# A nanobody against a DUF6527 family protein

## The starting design and its pose

The target was a DUF6527 family protein from Pseudomonadota, possibly a single domain of it, and the binder was a 123-residue nanobody. All structures and outcomes here came from computational prediction and assessment of the interface, not from measurement.

Target sequence: MGGFTRISSILEKSGGMIFFECPGCSMLHGVNVEAEGRPRWGWNGSVDKPTFTPSIMVQFEQGEPPCTDLEMAEKIHRGEVVQTRVAKVCHSFVTDGRIQFLNDCTHHLAGQTVVIPPLEDDA

Starting nanobody: QVQLVESGGGLVQAGGSLRLSCAASESIIRRYNIGWFRQAPGPEREFVATISSDGFSDYYRNSVKGRFTISRDNAKNTVYLQMNNMKPEDTAVYYCAATRVFLTDNPELYDYWGQGTQVTVSS

Residues are numbered sequentially along each chain, not by an antibody scheme. The nanobody's CDR3 lay along the target strand carrying Met27 and Leu28, reaching Phe4 and Phe19 on one side and Val58 and Phe60 on the other. CDR2 met the target around Gln62, CDR1 reached its acidic tail, and the framework leaned against its Leu70–His77 helix. Each round mutated the incumbent, the best nanobody up to that point.

## CDR3 at the target's Phe4 and Phe19

In round 1, Leu109→Val in CDR3 came out behind in the prediction. The leucine had rested against the target's Phe4 and Phe19, and the variant could not be placed reliably. The shorter valine may have fallen short of those rings.

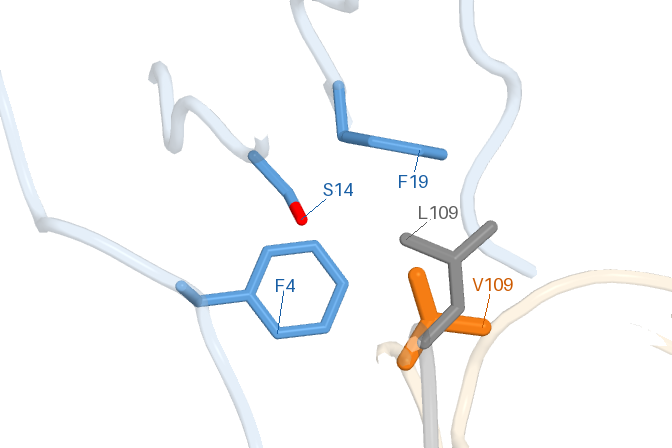
Leu109→Val near the target's Phe4, Ser14 and Phe19, with the old side chain gray, the new one orange and target residues blue. Only one of the repeated predictions is pictured each time, with dashes for its possible hydrogen bonds; the discussion ignores those that don't recur across predictions.

Round 2 paired Val101→Thr with Tyr110→Ser and was predicted to be highly deleterious, leaving no trustworthy pose. Val101 had nestled among the target's Phe4, Phe19 and Leu28, while Tyr110 had no consistent partner. A hydroxyl in that greasy pocket was a plausible cause, though the two mutations were not separated.

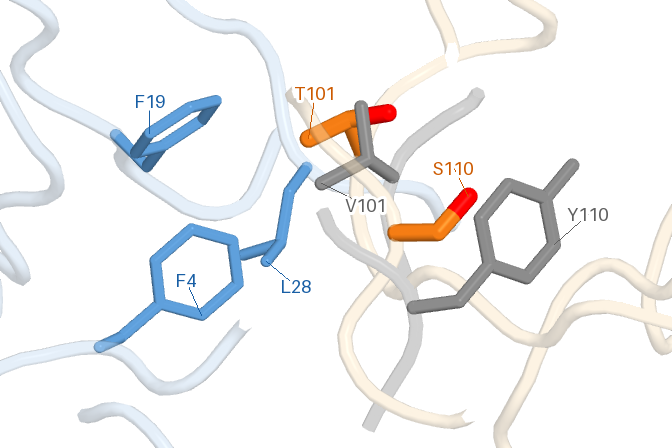
Val101→Thr and Tyr110→Ser, with the target's Phe4, Phe19 and Leu28.

Val101→Trp with Asp111→Ile, in round 3, gave a far poorer predicted binder, again of uncertain placement. Tryptophan may have been too bulky for the valine's pocket, but Asp111, which had touched the target's Phe4, changed too.

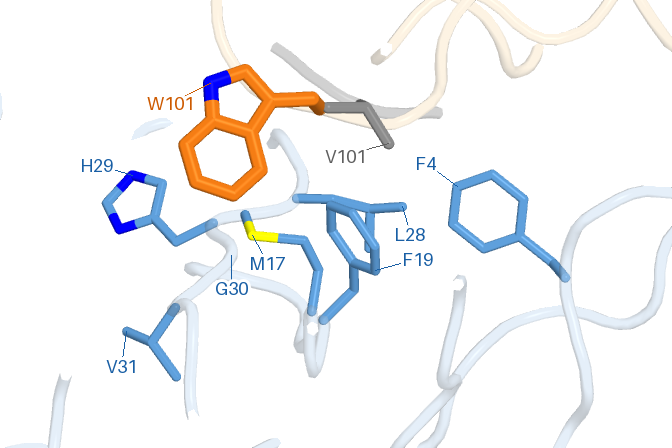
Val101→Trp among target residues including Phe4, Phe19 and Leu28.

## The target's Met27 and Phe60 surface

Round 4 tried Gly55→Leu in CDR2 and Tyr112→Arg in CDR3, together predicted to be neutral. The glycine had skimmed the target's Pro66–Thr68, whereas leucine reached Phe60 and its backbone hydrogen-bonded to Gln62. Arg112 only grazed the target's Asp122. Framework contacts with the target's Asp69 and His77 were lost, perhaps cancelling the gains, and the incumbent stayed.

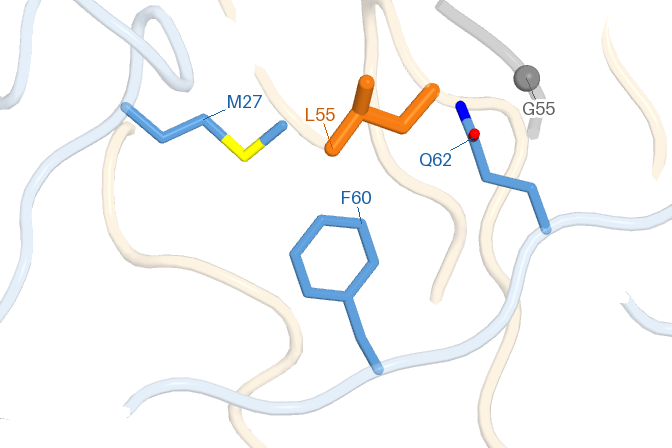
Gly55→Leu near the target's Met27, Phe60 and Gln62, with the old binder laid onto the new pose.

In round 5, Arg100→Asp and Tyr110→Phe came out far behind in the prediction, without a dependable pose. Arg100 had formed a salt bridge with the target's Glu21 and lain against Leu28, pairing with its backbone. Aspartate would face Glu21 with a like charge, making it the likelier culprit.

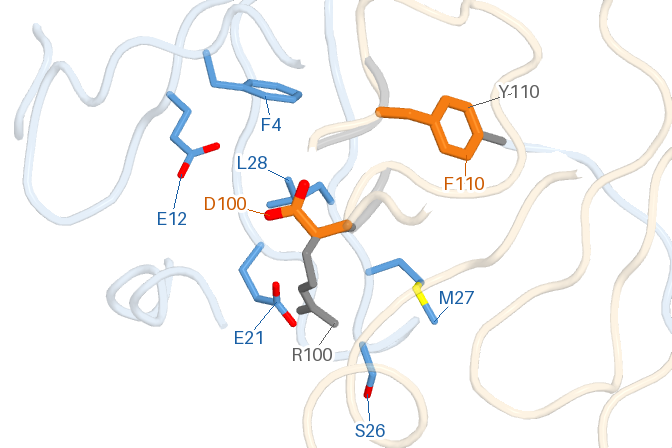
Arg100→Asp and Tyr110→Phe laid onto the earlier design's pose, with target residues including Glu21, Ser26 and Leu28.

Round 6 made Phe102→Leu, which was predicted to be beneficial and became the incumbent. Phenylalanine had contacted the target's Met27, Val58 and Phe60 and hydrogen-bonded to the Leu28 backbone; leucine kept only Phe60. CDR2 contacts also shifted, with Gly55 gaining a backbone bond to the target's Cys67 and Ser57 losing its bond to Gln62. The contacts did not readily explain the improvement.

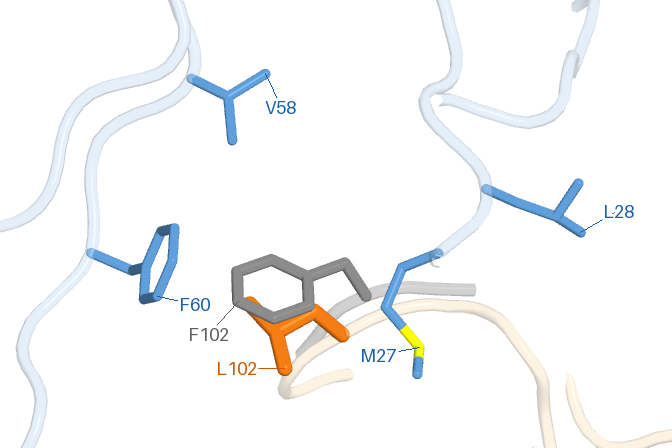
Phe102→Leu beside the target's Met27, Leu28, Val58 and Phe60.

## CDR1 and CDR2

Arg31→Ile in CDR1, in round 7, was predicted to be very harmful, and no reliable pose emerged. The arginine had made a salt bridge with Glu120 in the target's acidic tail, which a hydrocarbon side chain cannot do.

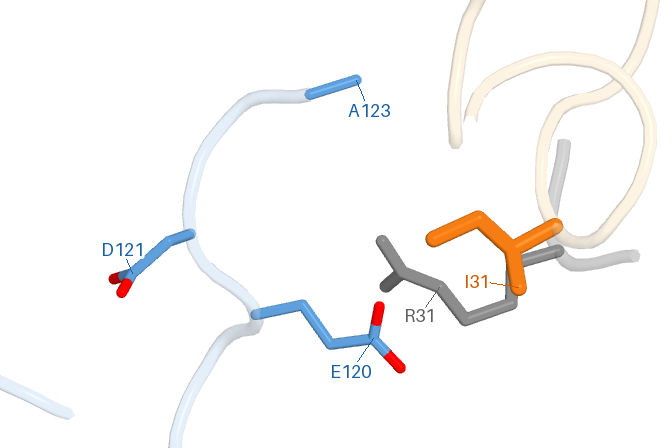
Arg31→Ile near the target's Glu120, Asp121 and Ala123.

Round 8 combined Asn33→Ser in CDR1 with Ser53→Phe in CDR2 and came out ahead in the prediction. Position 33 drew back from the target's Met27, while position 53, previously at its fringe, now covered both Ser26 and Met27. Aromatic rings sit well against methionine, and the smaller serine may have made room, though neither was tested alone. Both were carried forward.

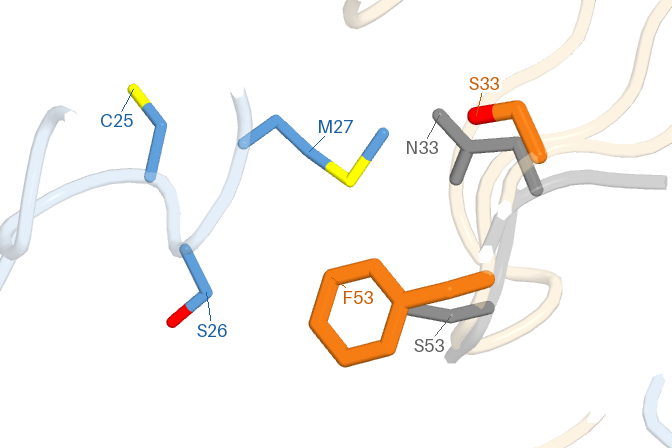
Ser53→Phe and Asn33→Ser around the target's Cys25, Ser26 and Met27.

With Ile29→Met in CDR1 and Ser52→Thr in CDR2, round 9 produced a better predicted binder and a new incumbent. Neither position touched the target consistently before or after, and framework contacts with the target's Leu70 and His77 dropped away. An effect on loop shape was possible, but the contacts offered no explanation.

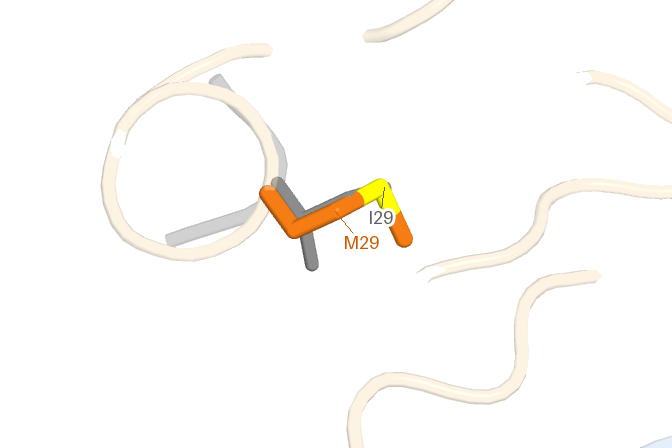
Ile29→Met, with no target residue close enough to be drawn.

## CDR3 along the target's Leu28 strand

In round 10, Val101→Ser was predicted to be strongly deleterious. Valine had fitted against the target's Phe19 and Leu28, which serine merely brushed. This lone mutation, read with the threonine and tryptophan variants, suggested a pocket suited to a compact, nonpolar side chain.

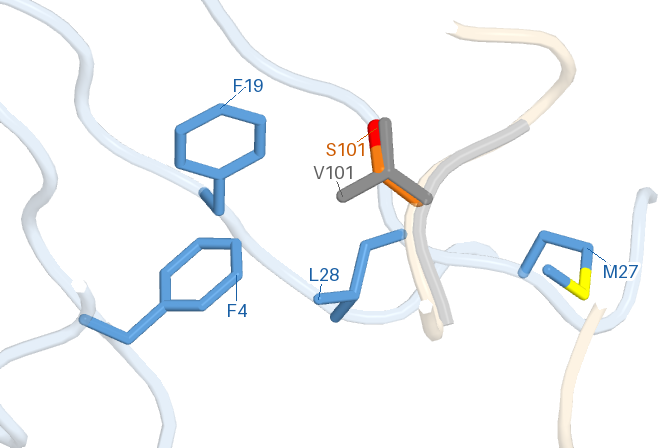
Val101→Ser with the target's Phe4, Phe19, Met27 and Leu28.

Arg100→Val, in round 11, came out far behind in the prediction. Valine kept the backbone pairing and nonpolar contact with the target's Leu28, but lost the Glu21 salt bridge, a hydrogen bond to the Ser26 backbone and contact with Met27. Arginine's reach and charge seemed to matter, as the aspartate variant had also hinted.

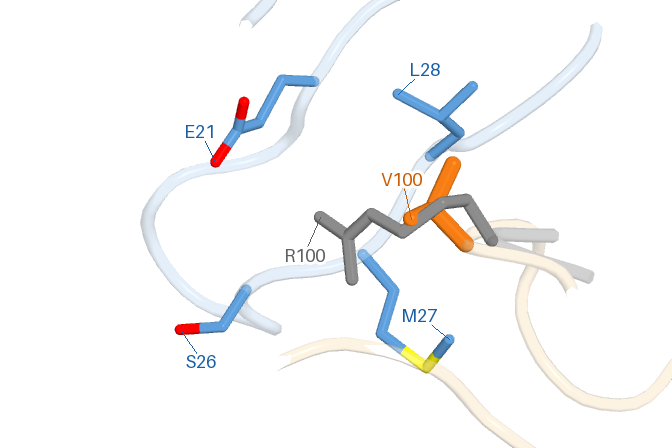
Arg100→Val beside the target's Glu21, Ser26, Met27 and Leu28.

Round 12 restored the original residue with Leu102→Phe, which was predicted to be helpful and was kept. By now leucine touched the target's Met27 and Phe60 and paired with the Leu28 backbone; the ring added Cys25, His29 and Val58. The nanobody's Ser33 and Thr52 also settled against Met27. Since the opposite swap had won in round 6, the preference here probably depended on the mutations adopted in between.

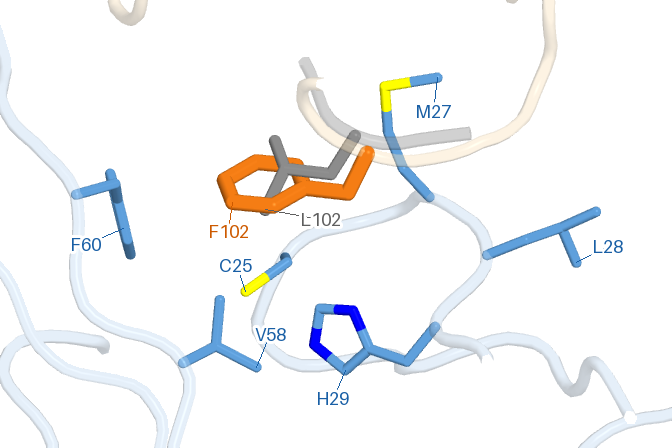
Leu102→Phe among the target's Cys25, Met27, His29, Val58 and Phe60.

Round 13 joined Asp54→Asn in CDR2 to Phe102→Leu and yielded a poorer predicted binder. Position 54 only grazed the target's Thr68 either way. Leucine gave up the target's Cys25 and Val58, and Ser33 and Thr52 came off Met27. This largely mirrored round 12, pointing to the leucine despite new backbone hydrogen bonds elsewhere.

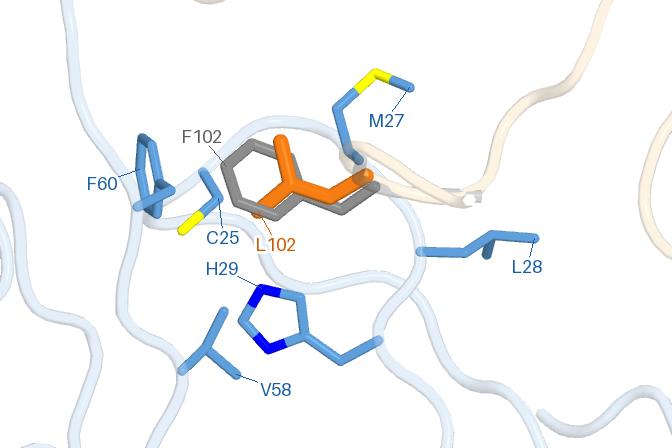
Phe102→Leu with the target's Cys25, Met27, His29, Val58 and Phe60.

Thr99→Ile, in round 14, was predicted to be severely harmful, and the pose became uncertain. Threonine had only a marginal contact with the target's Met27, too little to explain the result. Its size or hydroxyl may have supported the shape of CDR3.

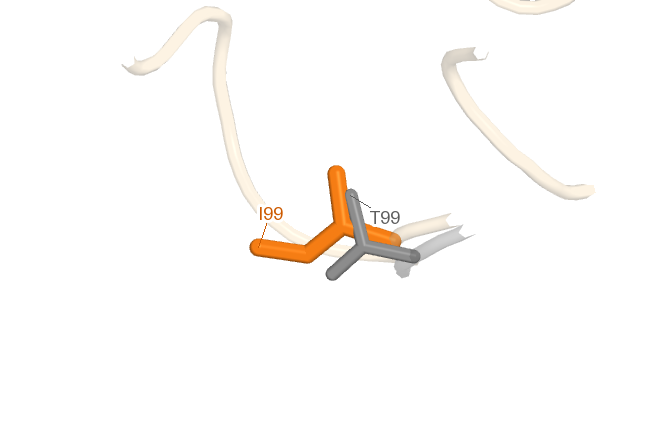
Thr99→Ile, with no target residue near enough to be shown.

## Around the target's chain ends

In round 15, Leu109→Tyr and Tyr110→His were predicted to be harmless but brought no gain, so neither was kept. Tyr109 retained leucine's contacts with the target's Phe4 and Phe19 and added Ser14, while position 110 stayed loosely near Met1 and Gly2. Set beside round 1, this suggested that position 109 tolerated growth better than shortening.

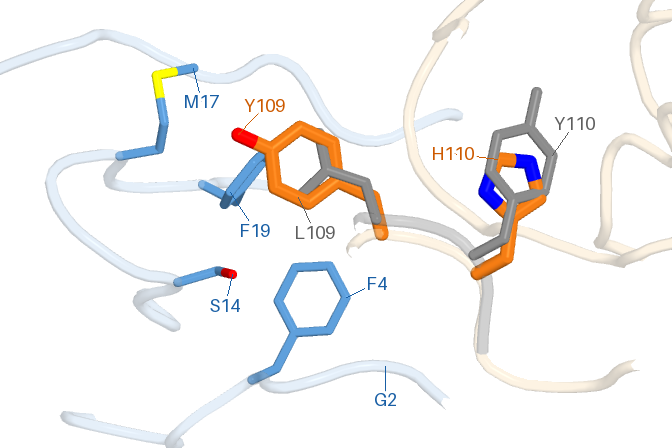
Leu109→Tyr and Tyr110→His near target residues including Gly2, Phe4, Ser14 and Phe19.

Round 16, Arg31→Trp, came out behind in the prediction. The salt bridge to the target's Glu120 disappeared, leaving a faint contact with Met27. The setback was smaller than with isoleucine, but neither uncharged residue appeared able to replace the ion pair.

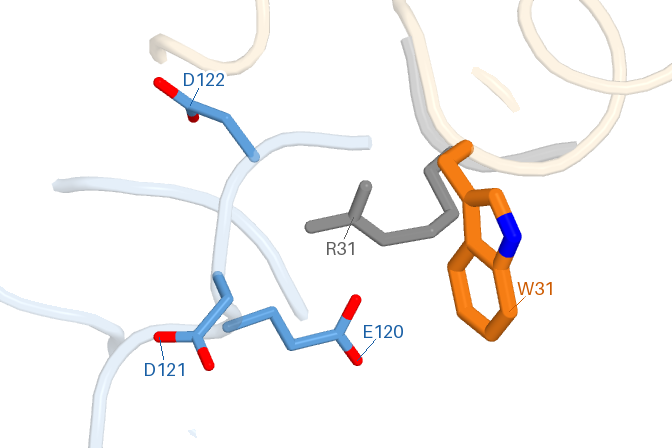
Arg31→Trp beside the target's Glu120, Asp121 and Asp122.

Phe102→Ile with Asp111→Glu, in round 17, was predicted to be deleterious. Isoleucine reached the same target residues as phenylalanine, though perhaps less snugly. Asp111 had hovered near the target's N-terminus, whereas the longer glutamate approached its Asp122. Repulsion may have contributed, but the two effects could not be separated.

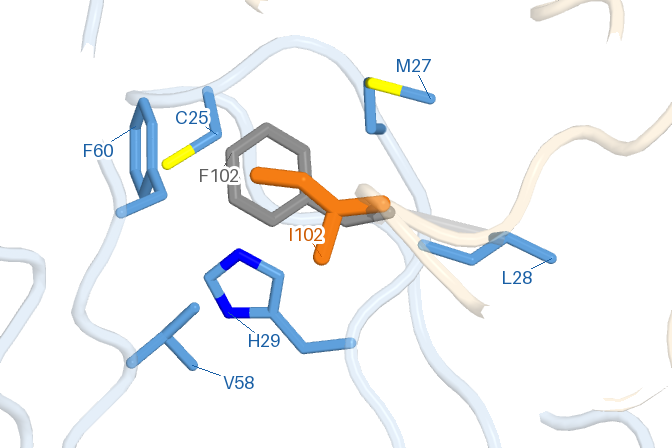
Phe102→Ile among the target's Cys25, Met27, His29, Val58 and Phe60.

In round 18, Tyr112→Asp was predicted to be neutral, and the incumbent stood. A glancing contact with the target's Asp122 gave way to one with Met1. With arginine also tolerated in round 4, this position seemed largely indifferent to charge.

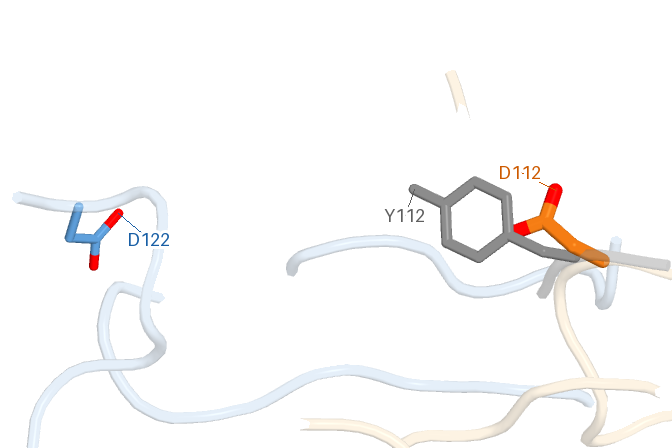
Tyr112→Asp near the target's Asp122.

## The final complex

The best design was that of round 12, a far better predicted binder than the start, with a confidently modelled interface. It carried Ile29→Met, Asn33→Ser, Ser52→Thr and Ser53→Phe, with position 102 back at phenylalanine.

Final nanobody: QVQLVESGGGLVQAGGSLRLSCAASESIMRRYSIGWFRQAPGPEREFVATITFDGFSDYYRNSVKGRFTISRDNAKNTVYLQMNNMKPEDTAVYYCAATRVFLTDNPELYDYWGQGTQVTVSS

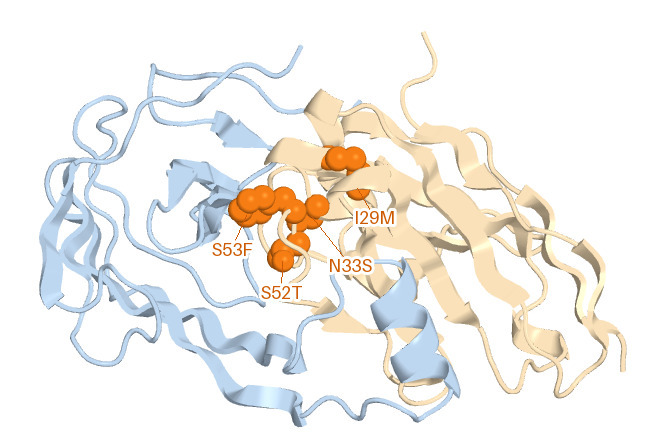
The final complex, with the target pale blue, the nanobody pale orange and side chains that differ from the start as orange spheres.

## What this target wants

The predictions favored a CDR3 paired with the backbone of the target's Leu28. On the nanobody, that meant Arg100 reaching the target's Glu21, compact nonpolar Val101 against Phe19 and Leu28, and a residue at least as long as leucine at 109 over Phe4 and Phe19. They also favored Arg31 facing the target's acidic tail, and enclosure of its Met27 by Ser33, Thr52, Phe53 and Phe102, the last preferred only in the later designs. The framework contacts with the target's helix, and Asp58's salt bridge to its Arg85, were present in the final model but never tested directly.

The predictions argued against removing either arginine, shortening Leu109, replacing Thr99 with isoleucine, or making position 101 polar. Less certainly, they disfavored bulk at 101 and a longer acid at 111. Position 112 was permissive but offered no predicted gain.